Side-chain changes in a minibinder for a Streptomyces DUF4232 protein

The starting design was a 63-residue minibinder of three helices, which sat mainly with its first two against a DUF4232 domain-containing protein from Streptomyces. All structures and outcomes here were computed, so better and poorer describe predicted interface quality, with no experiment behind them.

Target sequence: MRGQGRAKRIGAGAGAMALAWVLVGCDSAMEAIGESLPTRRAEPCPEGGVRLAEGEGNSAMGLRVTDFQLVNCGWAAYVLEGYPEIRLLDGEDRPLQVDIGHGTNGVTSSAAGGDAPPQRVTLQPGQAATTRLLWRNLVTDSTVPAAEGRVLELVPKPGAPRLTLRLSAPVDLGNTGKLGLSAWSAFAR

Starting design: MSYLEKRMRENFQIDLKFFGEFDSDEGSFPSYAIKKEFYNFLLKEYSEEEWKDHVEFAKKYLQ

The two are predicted to dock like this:
């Protein structure tokens, strides 16, 4: 019987408030106004026609999930199937030693990671796909240092250019050494 | 307080905040829907009784 944490009510519809701005908070409109001059780093489209963006995350019970979006910022349809190839780097741009596997990769005891096969995702210009990272932030052996990912390197599909994203929310792996990676799925807000 | 204790307390605080945010039906829709999806994922890993026991333990630990 869970308590109360009607945090959402207390949070007073956090998203709803932003909604009022929605139009304008279309910062975009504000961007357009305040940005008679476009910011040169805002949303450039890399070679290959897609860009990587840091998505939403959730945390509970030591479990951590963060979504990442691949946005088709090009002019042609972009086809995905399967899983991205990824690597995490620390704050000194050194590769982390972490066991990255598809699905849950044993991060959870349930066998959820193989529930469905990867599907083809076709992104029209402006559409996005999501991949999800799953890990635990536990430190279970005080003799093994915790590891923290600060940079995500991602290849969306075989042969595609590598994308790099500096994370605003670091991937705190603790010392568990495992990370699960989902197949591409269509992003739905 | 030891390093491990600090990490455990931080995780328990996160847990209490997360579970408290899901005892209302009337939250903001996008945020609520995303958190509910994650909550349902947790229920594949833990029974409802197990997370309730965890919440009770976390409350006592943080006192």
């Amino acid at each position: 019987m869970r308590g109360q944490g009607r945090a959402k009510r207390i949070g007073a519809g956090a998203g709803a408030m932003a909604l009022a701005w929605v139009l304008v908070g279309c910062d975009s409109a504000m961007e357009a106004i305040g940005e008679s001059l476009p910011t040169r780093r805002a949303e450039p489209c890399p070679e290959g026609g897609v860009r990587l963006a840091e998505g939403e995350g959730n945390s509970a019970m030591g479990l951590r999930v963060t979504d990442f979006q691949l946005v088709n910022c090009g002019w042609a349809a972009y086809v995905l199937e399967g899983y991205p190839e990824i690597r995490l780097l620390d704050g000194e741009d050194r590769p982390l030693q972490v066991d990255i596997g598809h699905g849950t990769n044993g991060v959870t005891s349930s066998a959820a990671g193989g529930d469905a096969p990867p599907q083809r995702v076709t992104l029209q210009p402006g559409q996005a796909a999501t991949t999800r990272l799953l890990w635990r932030n536990l430190v279970t052996d005080s003799t093994v240092p915790a590891a923290e990912g600060r940079v995500l390197e991602l290849v969306p599909k075989p042969g595609a250019p590598r994308l790099t994203l500096r994370l605003s929310a670091p991937v705190d792996l603790g010392n568990t050494g495992k990370l699960g990676l989902s197949a591409w799925s269509a992003f739905a807000r | 307080m030891s390093y491990l204790e600090k990490r455990m307390r931080e995780n328990f605080q996160i847990d209490l905040k997360f579970f408290g945010e899901f005892d209302s039906d009337e939250g903001s829709f996008p945020s609520y829907a995303i958190k509910k999806e994650f909550y349902n994922f947790l229920l594949k890993e833990y029974s409802e009784e197990e997370w309730k026991d965890h919440v009770e333990f976390a409350k006592k630990y943080l006192q």

On the binder's first helix, Tyr3, Leu4 and Arg7 lay against target Val139, and Arg7 formed a salt bridge with target Asp172. Further along, Ile14, Asp15, Phe18 and Phe19 followed the target from Ser59 to Met61. The second helix set Phe38 and Phe41 on a largely nonpolar patch around target Leu63, flanked by salt bridges from Glu37 to target Arg132 and from Glu45 to target Arg136. Binder Tyr46 and His54 leaned on target Met61.

The first mutant had aspartate in place of Glu26, glutamate in place of Gly27, asparagine in place of Ile34 and methionine in place of Phe41, and it was a better predicted binder than the start. Ile34 had only grazed the target, whereas Asn34 rested on target Glu56 and hydrogen-bonded to Asn58 and Asp67, polar partners that plausibly suit an amide. Met41 kept the ring's contact with target Leu63 but not with Thr108 or Leu134, and the binder settled differently. No single change could be credited, and all four were carried forward as the running best.

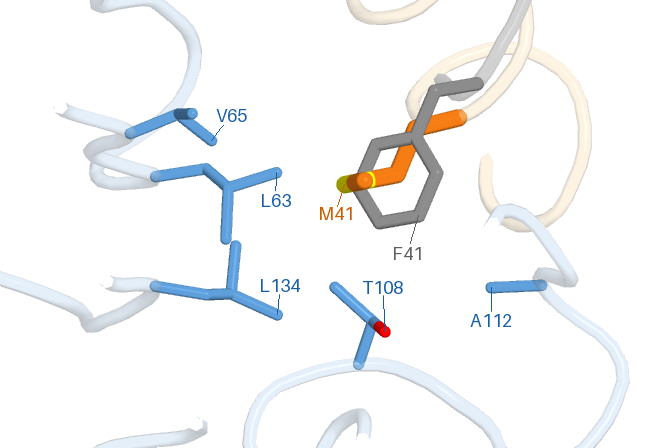
Methionine in place of Phe41 near target Leu63, Val65, Thr108 and Leu134, with the old side chain gray, the new one orange and target residues blue. Throughout, dashed lines are the polar contacts of just the one model drawn; the text counts only contacts that most of the models share.

Methionine in place of Asp25 came out ahead in the prediction and joined the running best. The aspartate, in a loop, had only brushed target Arg6, and the methionine found no lasting partner. A hydrogen bond from binder Ser31 to target Glu56 disappeared, so the contacts did not explain the gain.

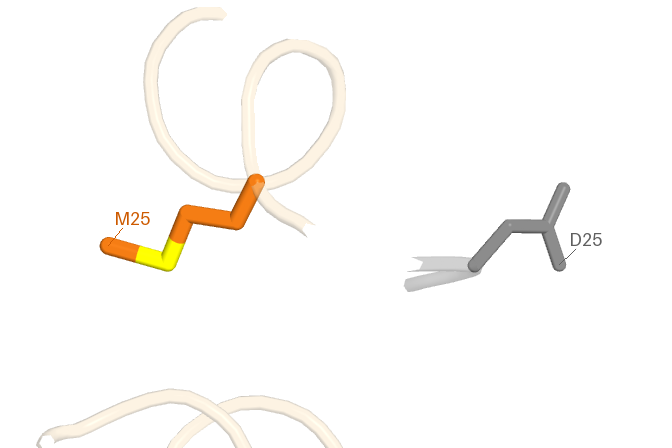
Methionine in place of Asp25, with the old binder overlaid on the new pose and no target residue near enough to draw.

A mutant with tyrosine in place of Leu4, histidine in place of Ile14, tyrosine in place of Glu37 and phenylalanine in place of His54 was computed to be unfavorable. Tyr4 gave up most of the leucine's packing against target Val139 and Ser142, and Tyr37 lay against target Arg132 without the former salt bridge. His14 added a hydrogen bond to target Ser59, while Phe54 stayed on target Met61. The lost packing or the lost charge pair may have been the cost.

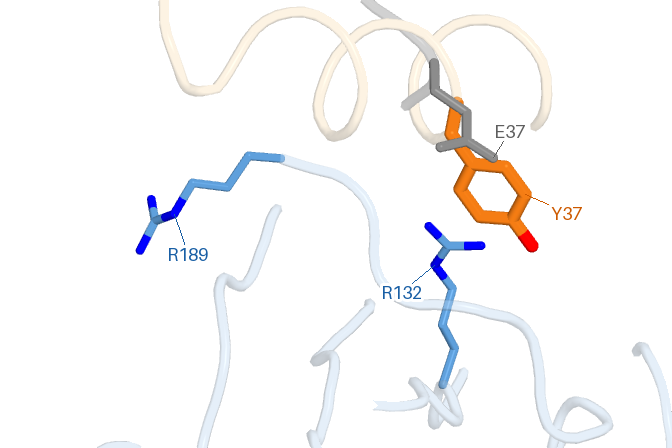
Tyrosine in place of Glu37, beside target Arg132 and Arg189.

Asparagine in place of Ile14, alone, gave a poorer predicted binder than the running best. It touched target Ser59 as the isoleucine had, and added hydrogen bonds to that residue's side chain and backbone. These may not have repaid the cost of taking an amide out of water, and asparagine also tends to fit helices less well.

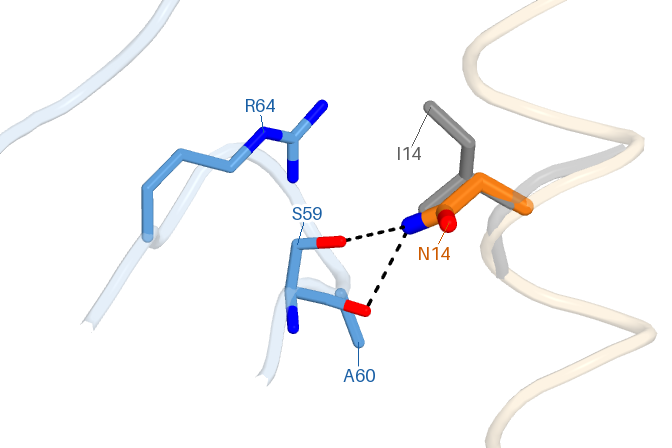
Asparagine in place of Ile14 near target Ser59, Ala60 and Arg64, with the old binder overlaid on the new pose.

With leucine in place of Arg7, tyrosine in place of Asn34, phenylalanine in place of Met41 and threonine in place of Glu45, the next mutant came out far behind in the prediction. It could not be placed reliably on the target, so its contacts were unknown. The changes removed the charges that had paired with target Asp172 and Arg136, as well as the amide that had bonded to target Asn58 and Asp67. Any of these losses might have mattered.

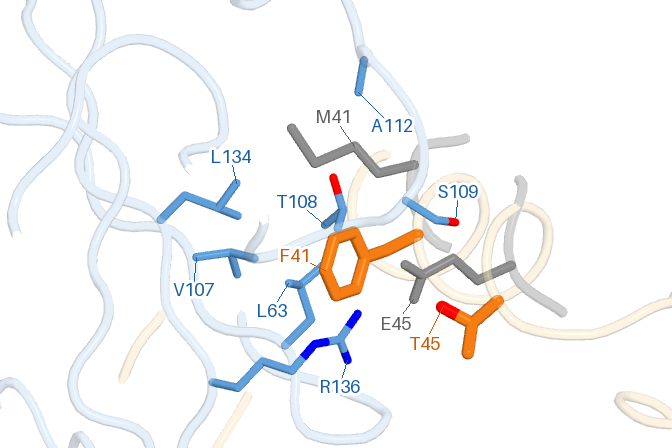
Phenylalanine in place of Met41 and threonine in place of Glu45, overlaid on the earlier pose near target Leu63, Ser109 and Arg136.

Glutamine in place of both Glu37 and Phe38 was computed to be strongly unfavorable. At position 37, the salt bridge to target Arg132 became a neutral hydrogen bond. Phe38 had covered target Asn58, Ser59, Ala60, Leu63 and Val65, and of these Gln38 kept only Asn58 and Val65, while hydrogen-bonding to target Asp67 and the Glu56 backbone. The binder moved, and its Ile14 and Phe19 left target Ser59 and Met61. The new polar contacts apparently could not replace the lost packing and charge.

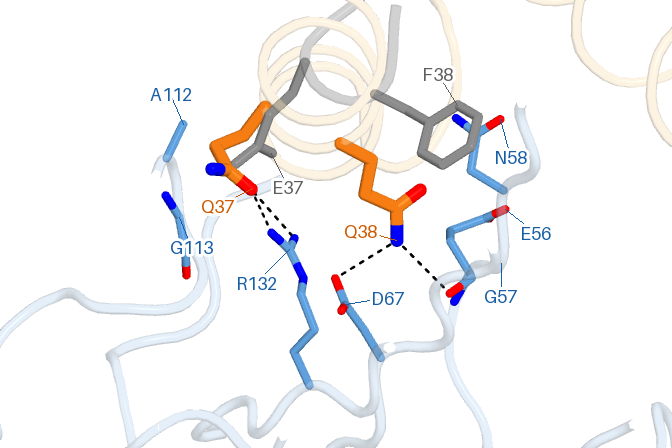
Glutamine in place of Glu37 and Phe38, among target Glu56, Asn58, Asp67 and Arg132.

Glutamate in place of Phe38 made a far poorer predicted binder. No dependable arrangement of the complex emerged, and here a single change was responsible. The likely reason was that it removed a broad ring from target Ala60, Leu63 and Val65 and offered that nonpolar surface a charge, which is costly to bury.

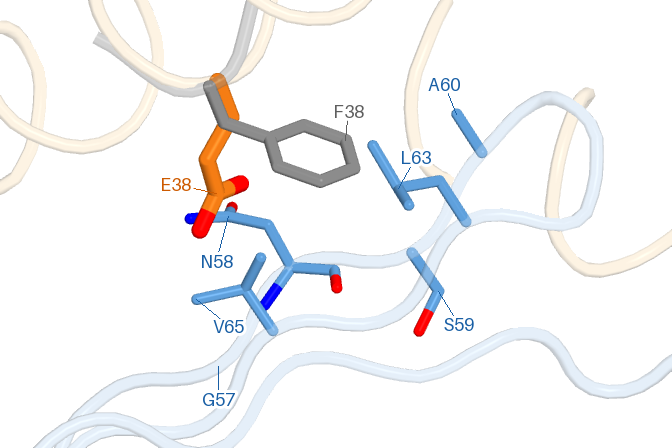
Glutamate in place of Phe38, overlaid on the earlier pose near target Asn58, Ala60, Leu63 and Val65.

Another mutant combined serine in place of Arg7, serine in place of Lys35, glutamine in place of Phe38 and arginine in place of Met41, and it came out far behind in the prediction. Its position on the target was too uncertain to read. In the running best, Arg7 had paired with target Asp172, Lys35 had hydrogen-bonded to target Asn58, and Phe38 and Met41 had shared target Leu63 and Val65. The result fitted a need for nonpolar cover there, though the changes were not separable.

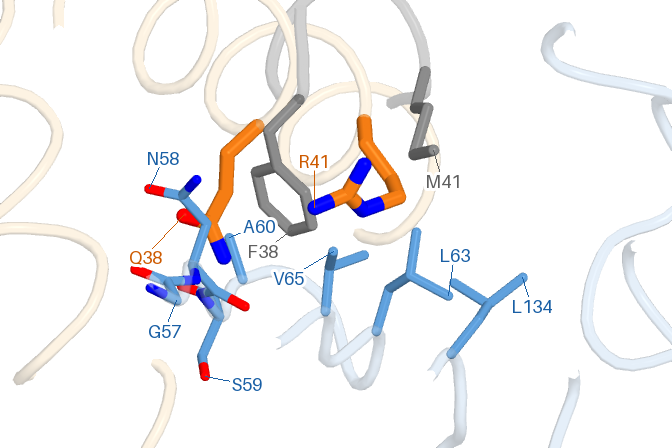
Glutamine in place of Phe38 and arginine in place of Met41, overlaid on the earlier pose near target Ala60, Leu63, Val65 and Leu134.

Tryptophan in place of Ala33, together with isoleucine in place of Trp51, was computed to be favorable, and both entered the running best. Position 33, on the second helix, had no persistent target contact before or after, and Ile51, on the third, lay against target Met61 as the tryptophan had. The binder repositioned, bringing its Asp15 onto target Ala60 and taking its Leu42 off target Met61. These contacts offered no clear reason for the gain.

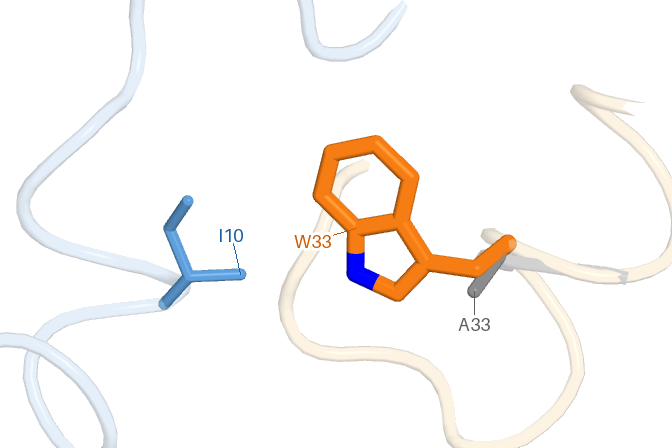
Tryptophan in place of Ala33 near target Ile10, with the old binder overlaid on the new pose.

Putting glutamate in place of Asn11 and tryptophan in place of Tyr46 produced a much poorer predicted binder, with no trustworthy placement. Asn11 had hydrogen-bonded to target Arg64 and Asn137, and Tyr46, in a loop, had rested on target Met61. Glutamate cannot donate hydrogen bonds as an amide does, and tryptophan needs more room than tyrosine, so either might have spoiled the fit.

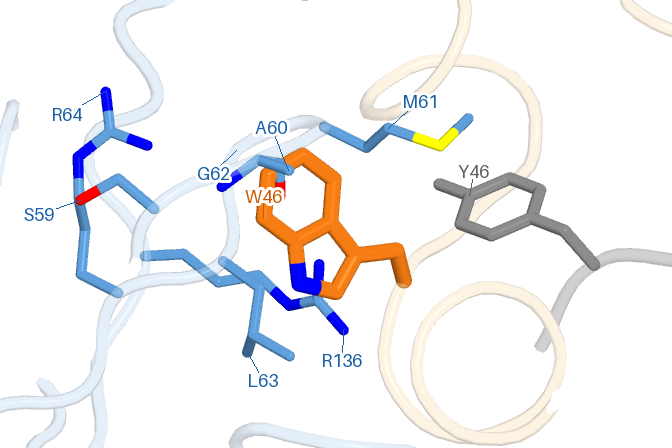
Tryptophan in place of Tyr46, overlaid on the earlier pose near target Met61, Leu63 and Arg136.

Leucine in place of Lys44 came out about level in the prediction and was not kept. The lysine, on the second helix, had touched target Ser110, whereas the leucine met target Ser109, Ala111 and Ala112. As the binder adjusted, its Glu45 lost a hydrogen bond to the backbone of target Ser109, which perhaps offset the added packing.

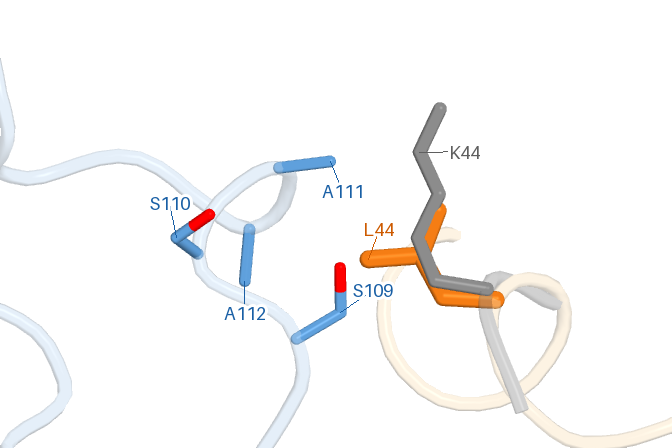
Leucine in place of Lys44, alongside target Ser109, Ser110, Ala111 and Ala112.

The mutant with tyrosine in place of Asp26 and leucine in place of Glu27 was computed to be unfavorable. Asp26 had only skimmed target Arg9, and neither new loop residue held a contact. The binder nevertheless sat differently, and its Asn34 lost both its packing on target Glu56 and its hydrogen bond to target Asp67. The loop may therefore have influenced the interface indirectly.

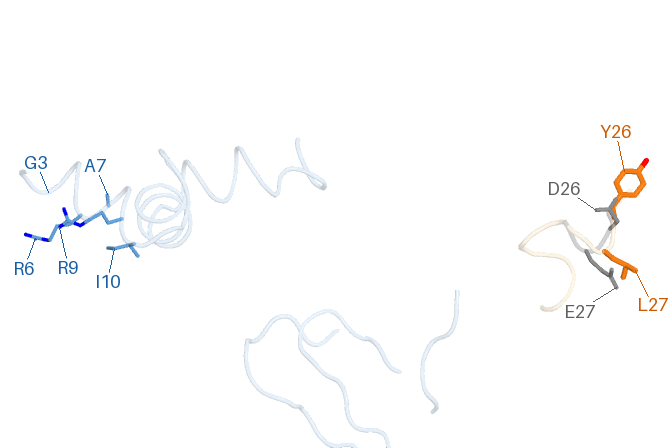
Tyrosine in place of Asp26 and leucine in place of Glu27, near target Arg6, Arg9 and Ile10.

Lysine in place of Phe19, tyrosine in place of Asp23, threonine in place of Asn34 and asparagine in place of Phe38 together came out far behind in the prediction. The binding arrangement was left unresolved. Asp23 had lacked a steady partner, but the mutant gave up the ring on target Ala60 and Met61, the ring on target Leu63 and Val65, and the amide facing target Asn58 and Asp67. The outcome matched the other polar replacements of Phe38 without singling that change out.

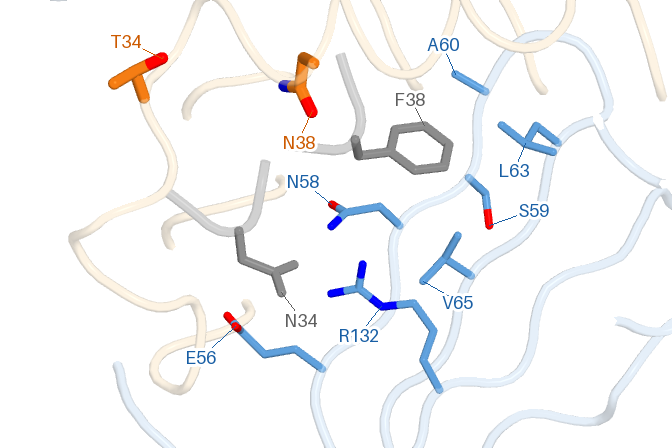
Asparagine in place of Phe38 and threonine in place of Asn34, overlaid on the earlier pose near target Glu56, Asn58, Leu63 and Val65.

Phenylalanine in place of Asp23 was computed to be roughly neutral, leaving the running best as it was. Neither side chain engaged the target steadily from this spot on the first helix. The binder moved and lost hydrogen bonds from Asn34 to target Asp67 and from Glu45 to the target Ser109 backbone, at no evident net cost.

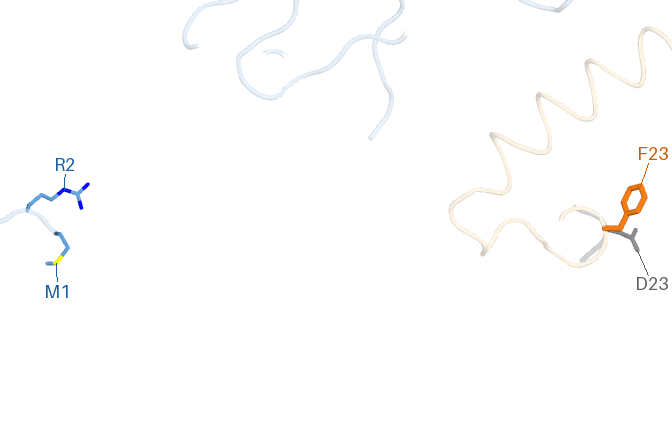
Phenylalanine in place of Asp23, near target Met1 and Arg2.

With tyrosine in place of Phe22, the mutant was about as good a predicted binder as the running best and was not carried forward. The binder's seating altered, but neither ring stayed in touch with the target, so the added hydroxyl presumably had little to contribute.

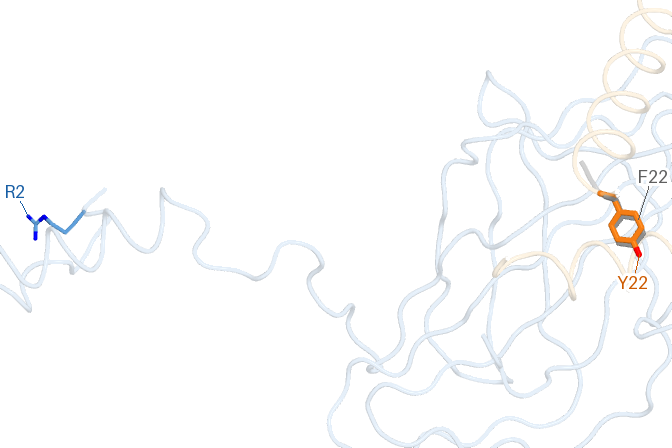
Tyrosine in place of Phe22, near target Arg2.

The best design overall differed from the start in carrying Met25, Asp26, Glu27, Trp33, Asn34, Met41 and Ile51. It was a far better predicted binder than the start, and its interface was modelled with confidence.

Final design: MSYLEKRMRENFQIDLKFFGEFDSMDESFPSYWNKKEFYNMLLKEYSEEEIKDHVEFAKKYLQ

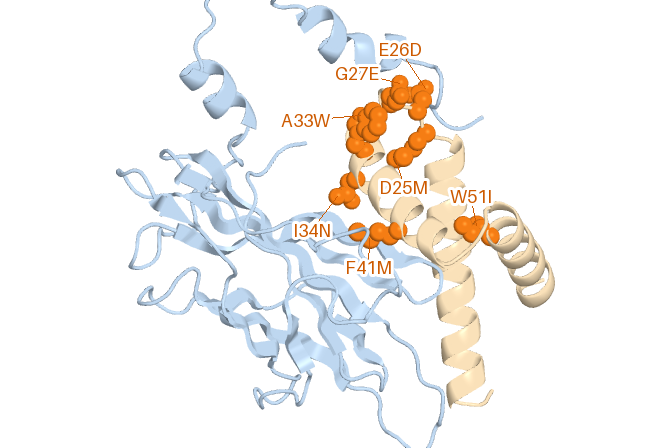
The whole final complex, with the target pale blue, the binder pale orange and the side chains that differ from the start as orange spheres.

For this target, the predictions favored a nonpolar center with matched polar groups around it. The clearest preference was for phenylalanine at binder position 38, over target Ala60, Leu63 and Val65, since every mutant with a polar or charged residue there fell far behind. In the best design, Met41 and Leu42 extended that cover, Phe18 and Phe19 lay on target Ala60, and Phe19, Tyr46, Ile51 and His54 gathered around target Met61. At position 14, isoleucine was favored over asparagine despite the latter's hydrogen bonds.

Around the center, the favored designs had asparagine at 34 for target Asn58 and Asp67, asparagine at 11 for target Arg64 and Asn137, arginine at 7 for target Asp172, and glutamates at 37 and 45 for target Arg132 and Arg136, although these positions were only changed in combination. Binder positions 22, 23 and 44 tolerated the single changes tried, and methionine was preferred to aspartate at 25. The predictions argued against bulky nonpolar residues at 26 and 27 together, against giving up the charge pairs, and above all against trading the central nonpolar packing for hydrogen bonds or charge.